Designing a minibinder against a bacterial TIR domain

The surface that the binder covers on this TIR domain-containing protein, from the Terrabacteria group, is part helix and part loop. It mixes aromatic and aliphatic side chains with charges of both signs. All structures and binding outcomes described here are computed, and none has been measured.

Target sequence: MSSNQPVKKPIEILFSYAREDEKLRDELEKGLSVLKRQNRIVCWHDRQISGGDPWEQAISSHLDTADIILLLVSRAFIASDYSNRVEVRYALERHEKGEVRVIPVILRQCDWHNEPFAKLQALPRDARPVTDWSNLDNALYDVVSGIKKVVVELEKGQ

Starting binder, 64 residues: LREYLLKVARARIKEFSHNPGVKRILVRYKRQIERARTEDVLIRAFFRVLDASRDARRAEEAAQ

Computed backbone of the complex, before any changes:
């Protein structure tokens, strides 16, 4: 054995998002592919459906174990009923305890300033909605850069 | 809402069927979900299920 360092676990990232935003979620996750190939992160975004039961989509089995929870904010996300209320509330409580880093990612212009996560520092920079950028790739690059900074911070605390 | 949270709680209880102490704790919290009179109490009881199952899972992983 040439090293005494323990094996580090990848940083777990959970995407919390509305079905209408699946395409943007997929593009953002593609932007993280280098970190995934380096085994520095693992991403979770599926809400398991058992036997076709739509209710099981509401709460991810990774909600209580993720290191980073990305809230992909849009009008559809804010309009989600009880699953948004429970998932976001749990995420914010874990965040207040220092157990998880919650990061709002403003996908589209929407009325999010009254939401409980409004006090958190959002991505992209200046909380400018991703779809308001002239170039989507630049917006997603900015979001990925912000996420990578948090990943590096969390790796140092391992 | 209650029925969905109970479904998740039952799945977590099944996950720990091999550990009677953990199972007992999770069943106690599931009863709090069943008896909750307000949405706030309901959701807080559910969070206890999530926290307890996470802590138990971590303890089992550390013991292996």
């Amino acid at each position: 054995m040439s090293s005494n360092q323990p094996v580090k676990k990848p940083i777990e990232i959970l995407f919390s998002y509305a079905r209408e935003d699946e395409k943007l979620r997929d593009e953002l996750e593609k932007g993280l592919s280098v970190l995934k190939r380096q085994n520095r992160i693992v991403c979770w975004h599926d809400r398991q459906i058992s036997g076709g039961d739509p209710w099981e989509q509401a709460i991810s089995s990774h909600l209580d174990t993720a290191d980073i929870i990305l809230l992909l904010v849009s009008r559809a996300f804010i309009a989600s009923d009880y699953s948004n209320r429970v998932e976001v509330r749990y995420a914010l409580e874990r965040h207040e305890k220092g157990e998880v880093r919650v990061i709002p990612v403003i996908l589209r212009q929407c009325d999010w300033h009254n939401e409980p996560f409004a006090k958190l520092q959002a991505l992209p920079r200046d909380a400018r909605p991703v779809t308001d950028w002239s170039n989507l790739d630049n917006a997603l690059y900015d979001v990925v850069s912000g996420i990578k900074k948090v990943v590096v911070e969390l790796e140092k605390g391992q | 809402l209650r029925e969905y949270l109970l479904k998740v709680a039952r799945a977590r209880i099944k996950e720990f069927s091999h550990n009677p102490g953990v199972k007992r704790i999770l069943v106690r919290y599931k009863r709090q979900i069943e008896r909750a009179r307000t949405e706030d109490v309901l959701i807080r009881a559910f969070f206890r299920v999530l926290d307890a199952s996470r802590d138990a899972r971590r303890a089992e992983e550390a013991a292996q």

The starting binder meets the target mainly through its first and third helices. Its Ile43, Phe46, Phe47 and Leu50 cover a patch formed by target Ile59, Val86, Arg89, Tyr90 and Glu93, while its Arg12 and Arg57 form salt bridges with target Asp64. Each variant is made from, and compared with, the best design so far, called the parent sequence.

1. After R12K/R57H, predicted binding of the target improves greatly. In helix 1 of the binder, Lys12 keeps the salt bridge to target Asp64. In helix 3, His57 gives up the arginine's bridge to that aspartate and rests against target Thr65. Binder Leu50 also gains contact with target Leu63, and binder Arg58 no longer lies near the like charge of target Arg94. One cationic partner may suit Asp64 better than two competing arginines, although the edits are not separated here. Both enter the parent sequence.

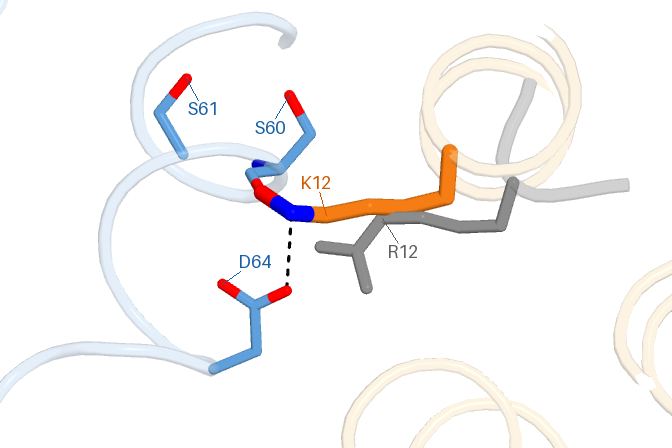
R12K beside target Ser60, Ser61 and Asp64, with the old side chain in gray, the new one in orange and target residues in blue. Only one of the repeated predictions is pictured each time, with dashes for its possible hydrogen bonds; the text follows the consensus of the predictions, so the two can differ.

2. K12R is predicted to make the binder bind worse. The restored arginine keeps the bridge to target Asp64, adds a hydrogen bond to the target's Ser60 backbone and packs against its Ser61. Binder Leu50, however, loses target Leu63. The bulkier guanidinium group may gain its local contacts at the expense of nonpolar packing nearby. Lys12 stays.

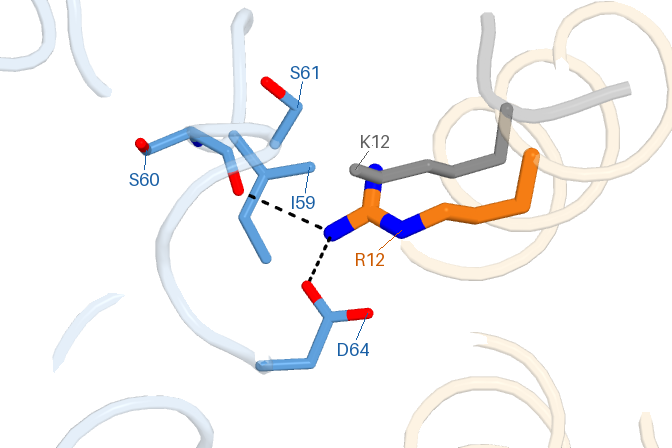
K12R with target Ile59, Ser60, Ser61 and Asp64.

3. Much weaker binding is computed for Y4Q/K7R/K12Y/A59R, and the complex cannot be modelled reliably. In the parent sequence, binder Tyr4 lies against target Glu56 and Ile59, Lys7 pairs with target Asp53, and Ala59 has no stable contact. A tyrosine at binder position 12 cannot form the salt bridge to target Asp64, a plausible cost, but the loss cannot be assigned to any one edit. The variant is discarded.

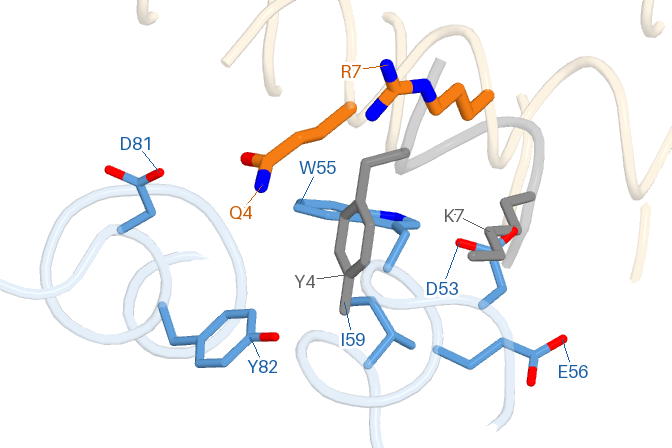
Y4Q/K7R with target Asp53, Trp55, Glu56, Ile59, Asp81 and Tyr82.

4. The modelled effect of E39D/F47Y/L50F/E61D on binding is strongly unfavorable, and no trustworthy arrangement of the two chains emerges. Binder Phe47 and Leu50 normally flank target Tyr90, so an added hydroxyl and a larger ring may crowd the center of the interface. Shortening binder Glu61 could also draw its charge away from target Lys9, whereas binder Glu39 has no regular partner to lose. The parent sequence is retained.

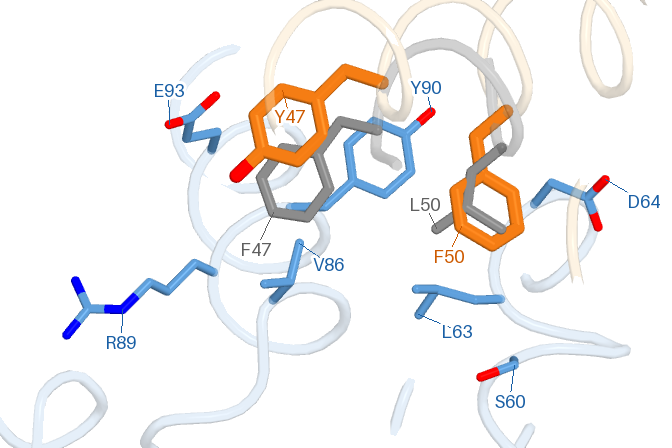
F47Y/L50F among target Ser60, Leu63, Asp64, Val86, Arg89, Tyr90 and Glu93.

5. Predicted binding deteriorates sharply after K7V/F46L/F47W/E61Y. Binder Leu46 only grazes target Ile59, where phenylalanine packs against both Ile59 and Val86. Binder Trp47 keeps target Arg89, Tyr90 and Glu93 but also loses Val86. Valine at 7 and tyrosine at 61 remove the salt bridges to target Asp53 and Lys9, respectively. Thinner nonpolar coverage and lost charge pairs could both contribute, and none of the edits is kept.

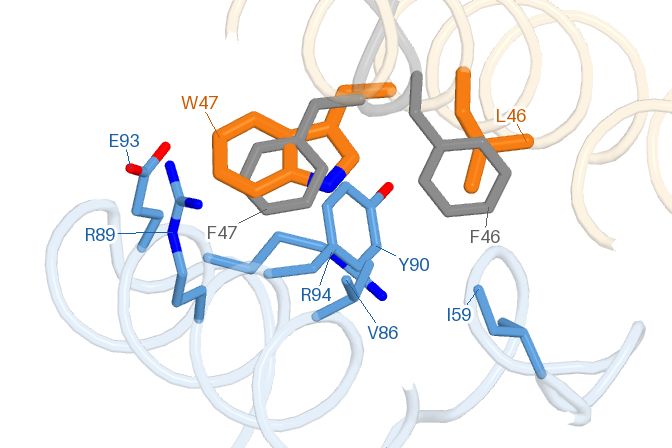
F46L/F47W against target Ile59, Val86, Arg89, Tyr90, Glu93 and Arg94.

6. Y4F/D51Q makes the binder bind much worse in the prediction, leaving its placement uncertain. Phenylalanine lacks the hydroxyl of binder Tyr4, which hydrogen-bonds to the backbone of target Glu56. Binder Asp51 hydrogen-bonds to target Tyr90 and pairs with target Arg94, and a neutral glutamine cannot preserve that salt bridge. Either polar loss might be responsible, and the variant is set aside.

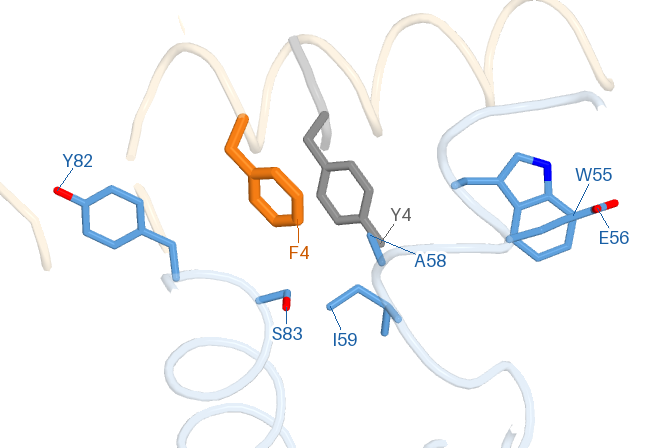
Y4F with target Trp55, Glu56, Ala58, Ile59, Tyr82 and Ser83.

7. For R44M/L50V the computed binding is far weaker, with no dependable model of the complex. Methionine removes binder Arg44's salt bridge to target Glu93, though also its closeness to the positive Arg89. Valine is shorter than binder Leu50 and less suited to a helix, so it may fail to reach across target Leu63, Asp64 and Tyr90. Neither edit is carried forward.

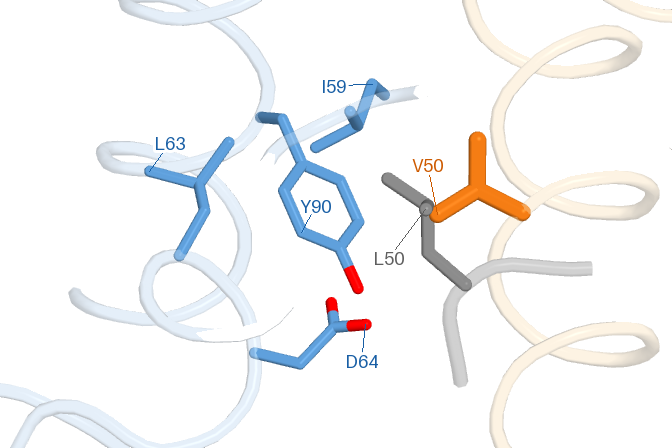
L50V with target Ile59, Leu63, Asp64 and Tyr90.

8. E15K has a favorable predicted effect on binding. Binder Glu15, in helix 1, has no steady target contact, and the lysine merely brushes target Thr65, while binder Ile43 loses contact with target Arg89. These contacts do not explain the gain. Reversing the charge may suit the acidic neighborhood of target Asp64, but that is an inference. Lys15 joins the parent sequence.

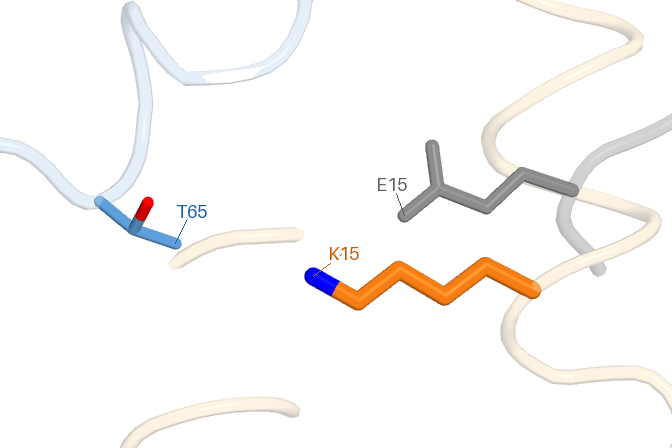
E15K near target Thr65.

9. Following E39Y/H57N, modelled binding deteriorates. In the current parent sequence, binder Glu39 hydrogen-bonds to and packs against target Tyr82, whereas the tyrosine makes only glancing contact with target Val86 and Arg89. Binder Asn57, smaller than histidine, scarcely reaches target Thr65. Both ends of the helix 3 interface thus appear to loosen, and the edits are dropped.

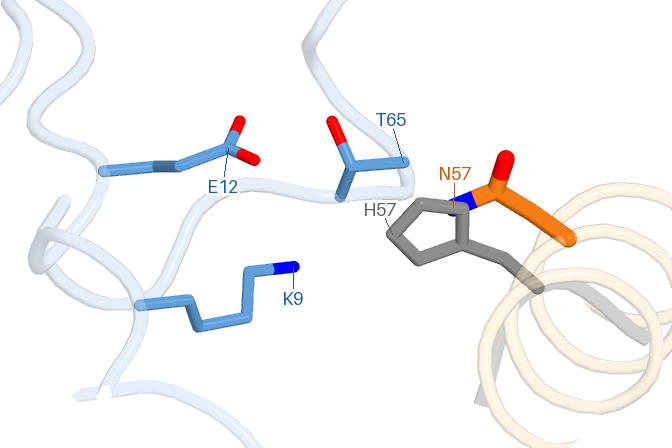
H57N with target Lys9, Glu12 and Thr65.

10. L1V/K7H/E39L/E61D is expected to make the binder bind far worse, and no convincing bound position is found. Binder Leu1 and Glu39 both lie against target Tyr82, where valine would shorten the reach and leucine would remove the hydrogen bond. The other edits alter binder Lys7, paired with target Asp53, and Glu61, which rests on target Lys9. Their separate shares are unknown, and the parent sequence stands.

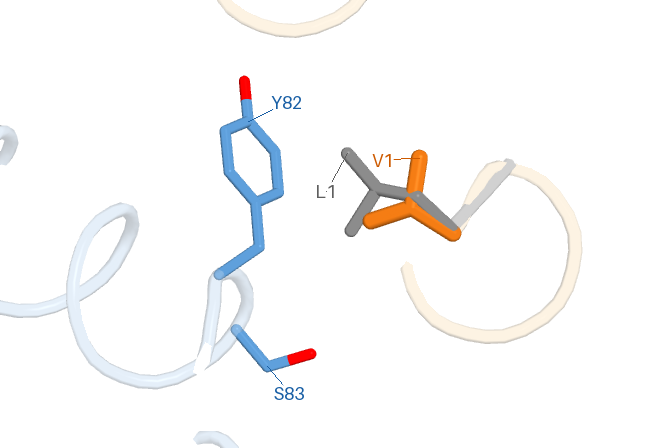
L1V with target Tyr82 and Ser83, the variant being laid onto the earlier design's pose.

11. Tighter binding is computed for Y4Q/F16Y/L50M/R58M. Binder Gln4 gives up the tyrosine's packing and backbone hydrogen bonds along target residues 57 to 59, while Met50 keeps the leucine's contacts with target Leu63, Asp64 and Tyr90. Binder positions 16 and 58 have no steady contact before or after. Elsewhere, binder Leu1 gains target Val86, and binder Asp51 adds a backbone hydrogen bond to target Tyr90 and trades Arg94 for Lys97 as its salt-bridge partner. A subtle reseating may underlie the gain, though no edit can be credited alone. Y4Q, also present in variant 3, is evidently tolerable in this setting. All four edits are carried forward.

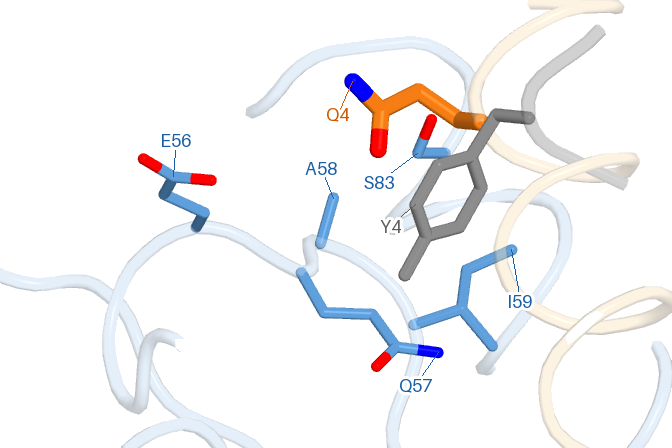
Y4Q with target Glu56, Gln57, Ala58, Ile59 and Ser83.

12. The predicted effect of Q4F/K12R/M50L/H57R is markedly unfavorable. Binder Phe4 packs against target Trp55, Ala58 and Ile59, and binder Lys7 and Ala11 also move onto Trp55. Meanwhile binder Arg12 loses target Ser61 and Asp64, Arg57 takes over the bridge to Asp64, and Leu50 retains only target Tyr90. Binder Glu39 also leaves target Tyr82. The binder seems to shift toward Trp55 at the cost of its established contacts, and the variant is not kept.

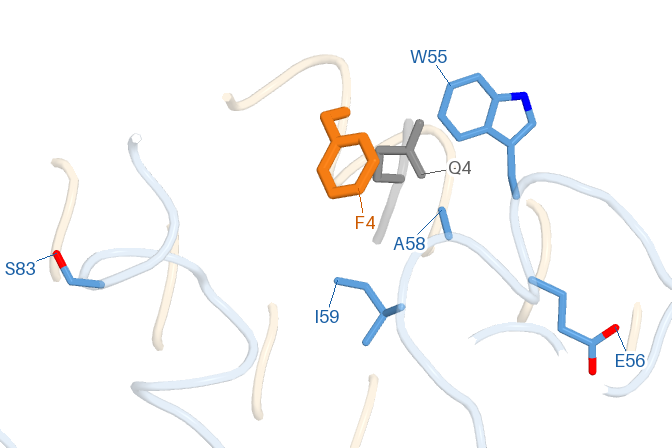
Q4F with target Trp55, Glu56, Ala58, Ile59 and Ser83.

13. Predicted binding declines after R54K. Binder Lys54 preserves the salt bridge to target Glu99 and the packing on Asp64, but loses the arginine's hydrogen bond to the Asp64 backbone and its contact with target Arg94. Relief from that nearby positive charge does not compensate. This helix 3 position probably needs the reach and extra hydrogen-bond donors of a guanidinium group, so Arg54 remains.

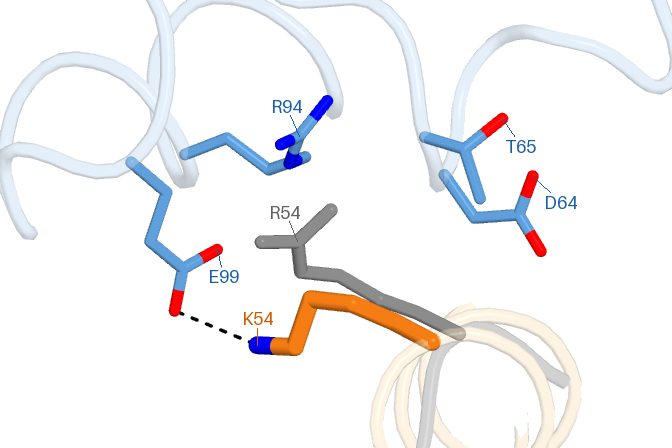
R54K with target Asp64, Thr65, Arg94 and Glu99.

14. K12R/H57R makes the modelled binder bind much worse. Binder Arg12 keeps the lysine's bonds to target Ser61 and Asp64. Binder Arg57 gains a hydrogen bond to target Thr65 and a salt bridge to target Glu12, but approaches the like charge of target Lys9. That repulsion may add to the cost of Arg12 seen in variant 2, although the contacts hardly account for so large a loss. Lys12 and His57 are retained.

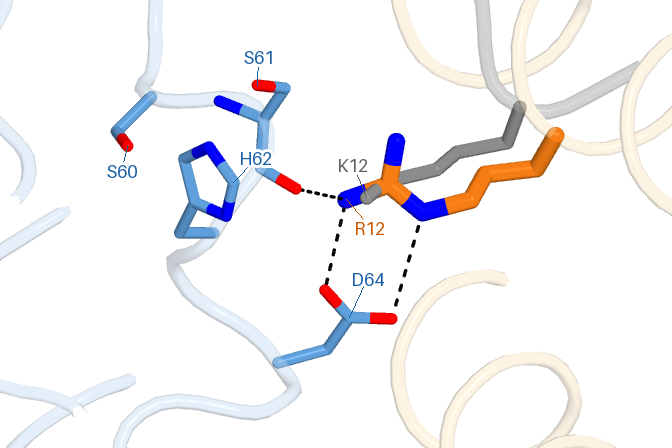
K12R with target Ser60, Ser61, His62 and Asp64.

15. Essentially unaltered binding is computed for K7R. In this parent sequence, binder Lys7 only skims target Gln57, and arginine does the same. Exchanging one long cation for another at the rim of the interface appears to matter little, and the lysine stays.

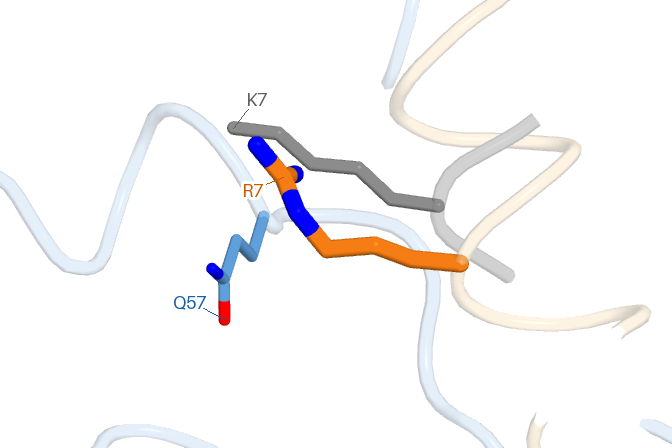
K7R near target Gln57.

16. The effect of K7R/K12F/R54Q/E61K on predicted binding is severely unfavorable, and the bound arrangement is unresolved. K7R alone is neutral, which points toward the other edits. Binder Phe12 and Gln54 cannot form the salt bridges to target Asp64 and Glu99, respectively, and binder Lys61 would face target Lys9 with a like charge. The variant is discarded.

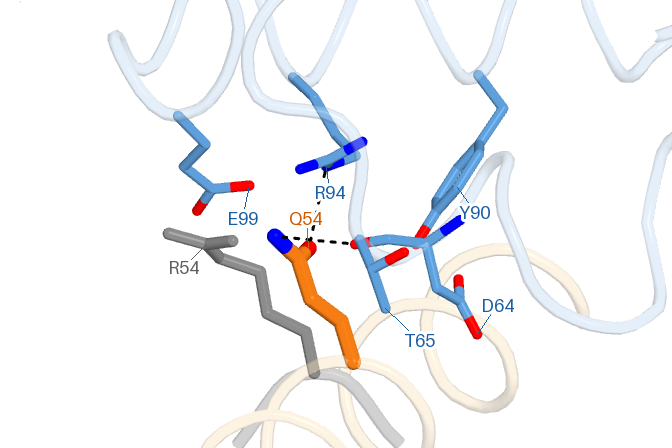
R54Q with target Asp64, Thr65, Tyr90, Arg94 and Glu99.

The best design overall is variant 11, which carries Y4Q/R12K/E15K/F16Y/L50M/R57H/R58M. Its interface is modelled with confidence, and it is predicted to bind far better than the starting binder.

Final binder sequence: LREQLLKVARAKIKKYSHNPGVKRILVRYKRQIERARTEDVLIRAFFRVMDASRDAHMAEEAAQ

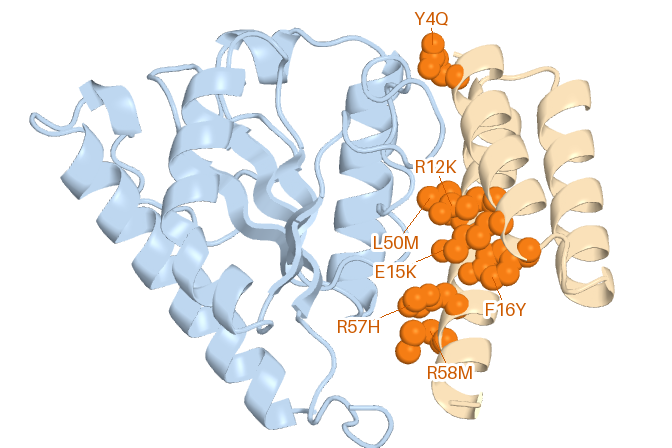
The final complex, with the target in pale blue, the binder in pale orange and the side chains that differ from the start as orange spheres.

For this target, the predictions favor a nonpolar center on helix 3 with closely matched charges around it. Binder Ile43 and Phe46 cover target Val86, Phe46 and Val8 meet Ile59, and Phe47 lies across Arg89, Tyr90 and Glu93. Binder position 50 appears to want an unbranched or leucine-like aliphatic chain, methionine in the best design, spanning target Leu63, Asp64 and Tyr90. Variants that resize the rings at 46 or 47, or put valine or phenylalanine at 50, fare badly, although always alongside other edits.

The clearest preferences come from single edits to the binder: lysine over arginine at 12, facing target Asp64; arginine over lysine at 54, between the Asp64 backbone and Glu99; and lysine over glutamate at 15. Grouped edits give weaker support to histidine at 57 against target Thr65, aspartate at 51 beside Tyr90 and Lys97, Leu1 and Glu39 at Tyr82, and Glu61 opposite Lys9. Binder position 7 accepts either lysine or arginine, and position 4 need not be aromatic. The predictions argue against an aromatic residue at 12, against arginines at both 12 and 57, and against removing the charge pairs at the rim. They also warn against judging an edit by its added contacts alone, since arginine can touch more of this surface while predicted binding weakens.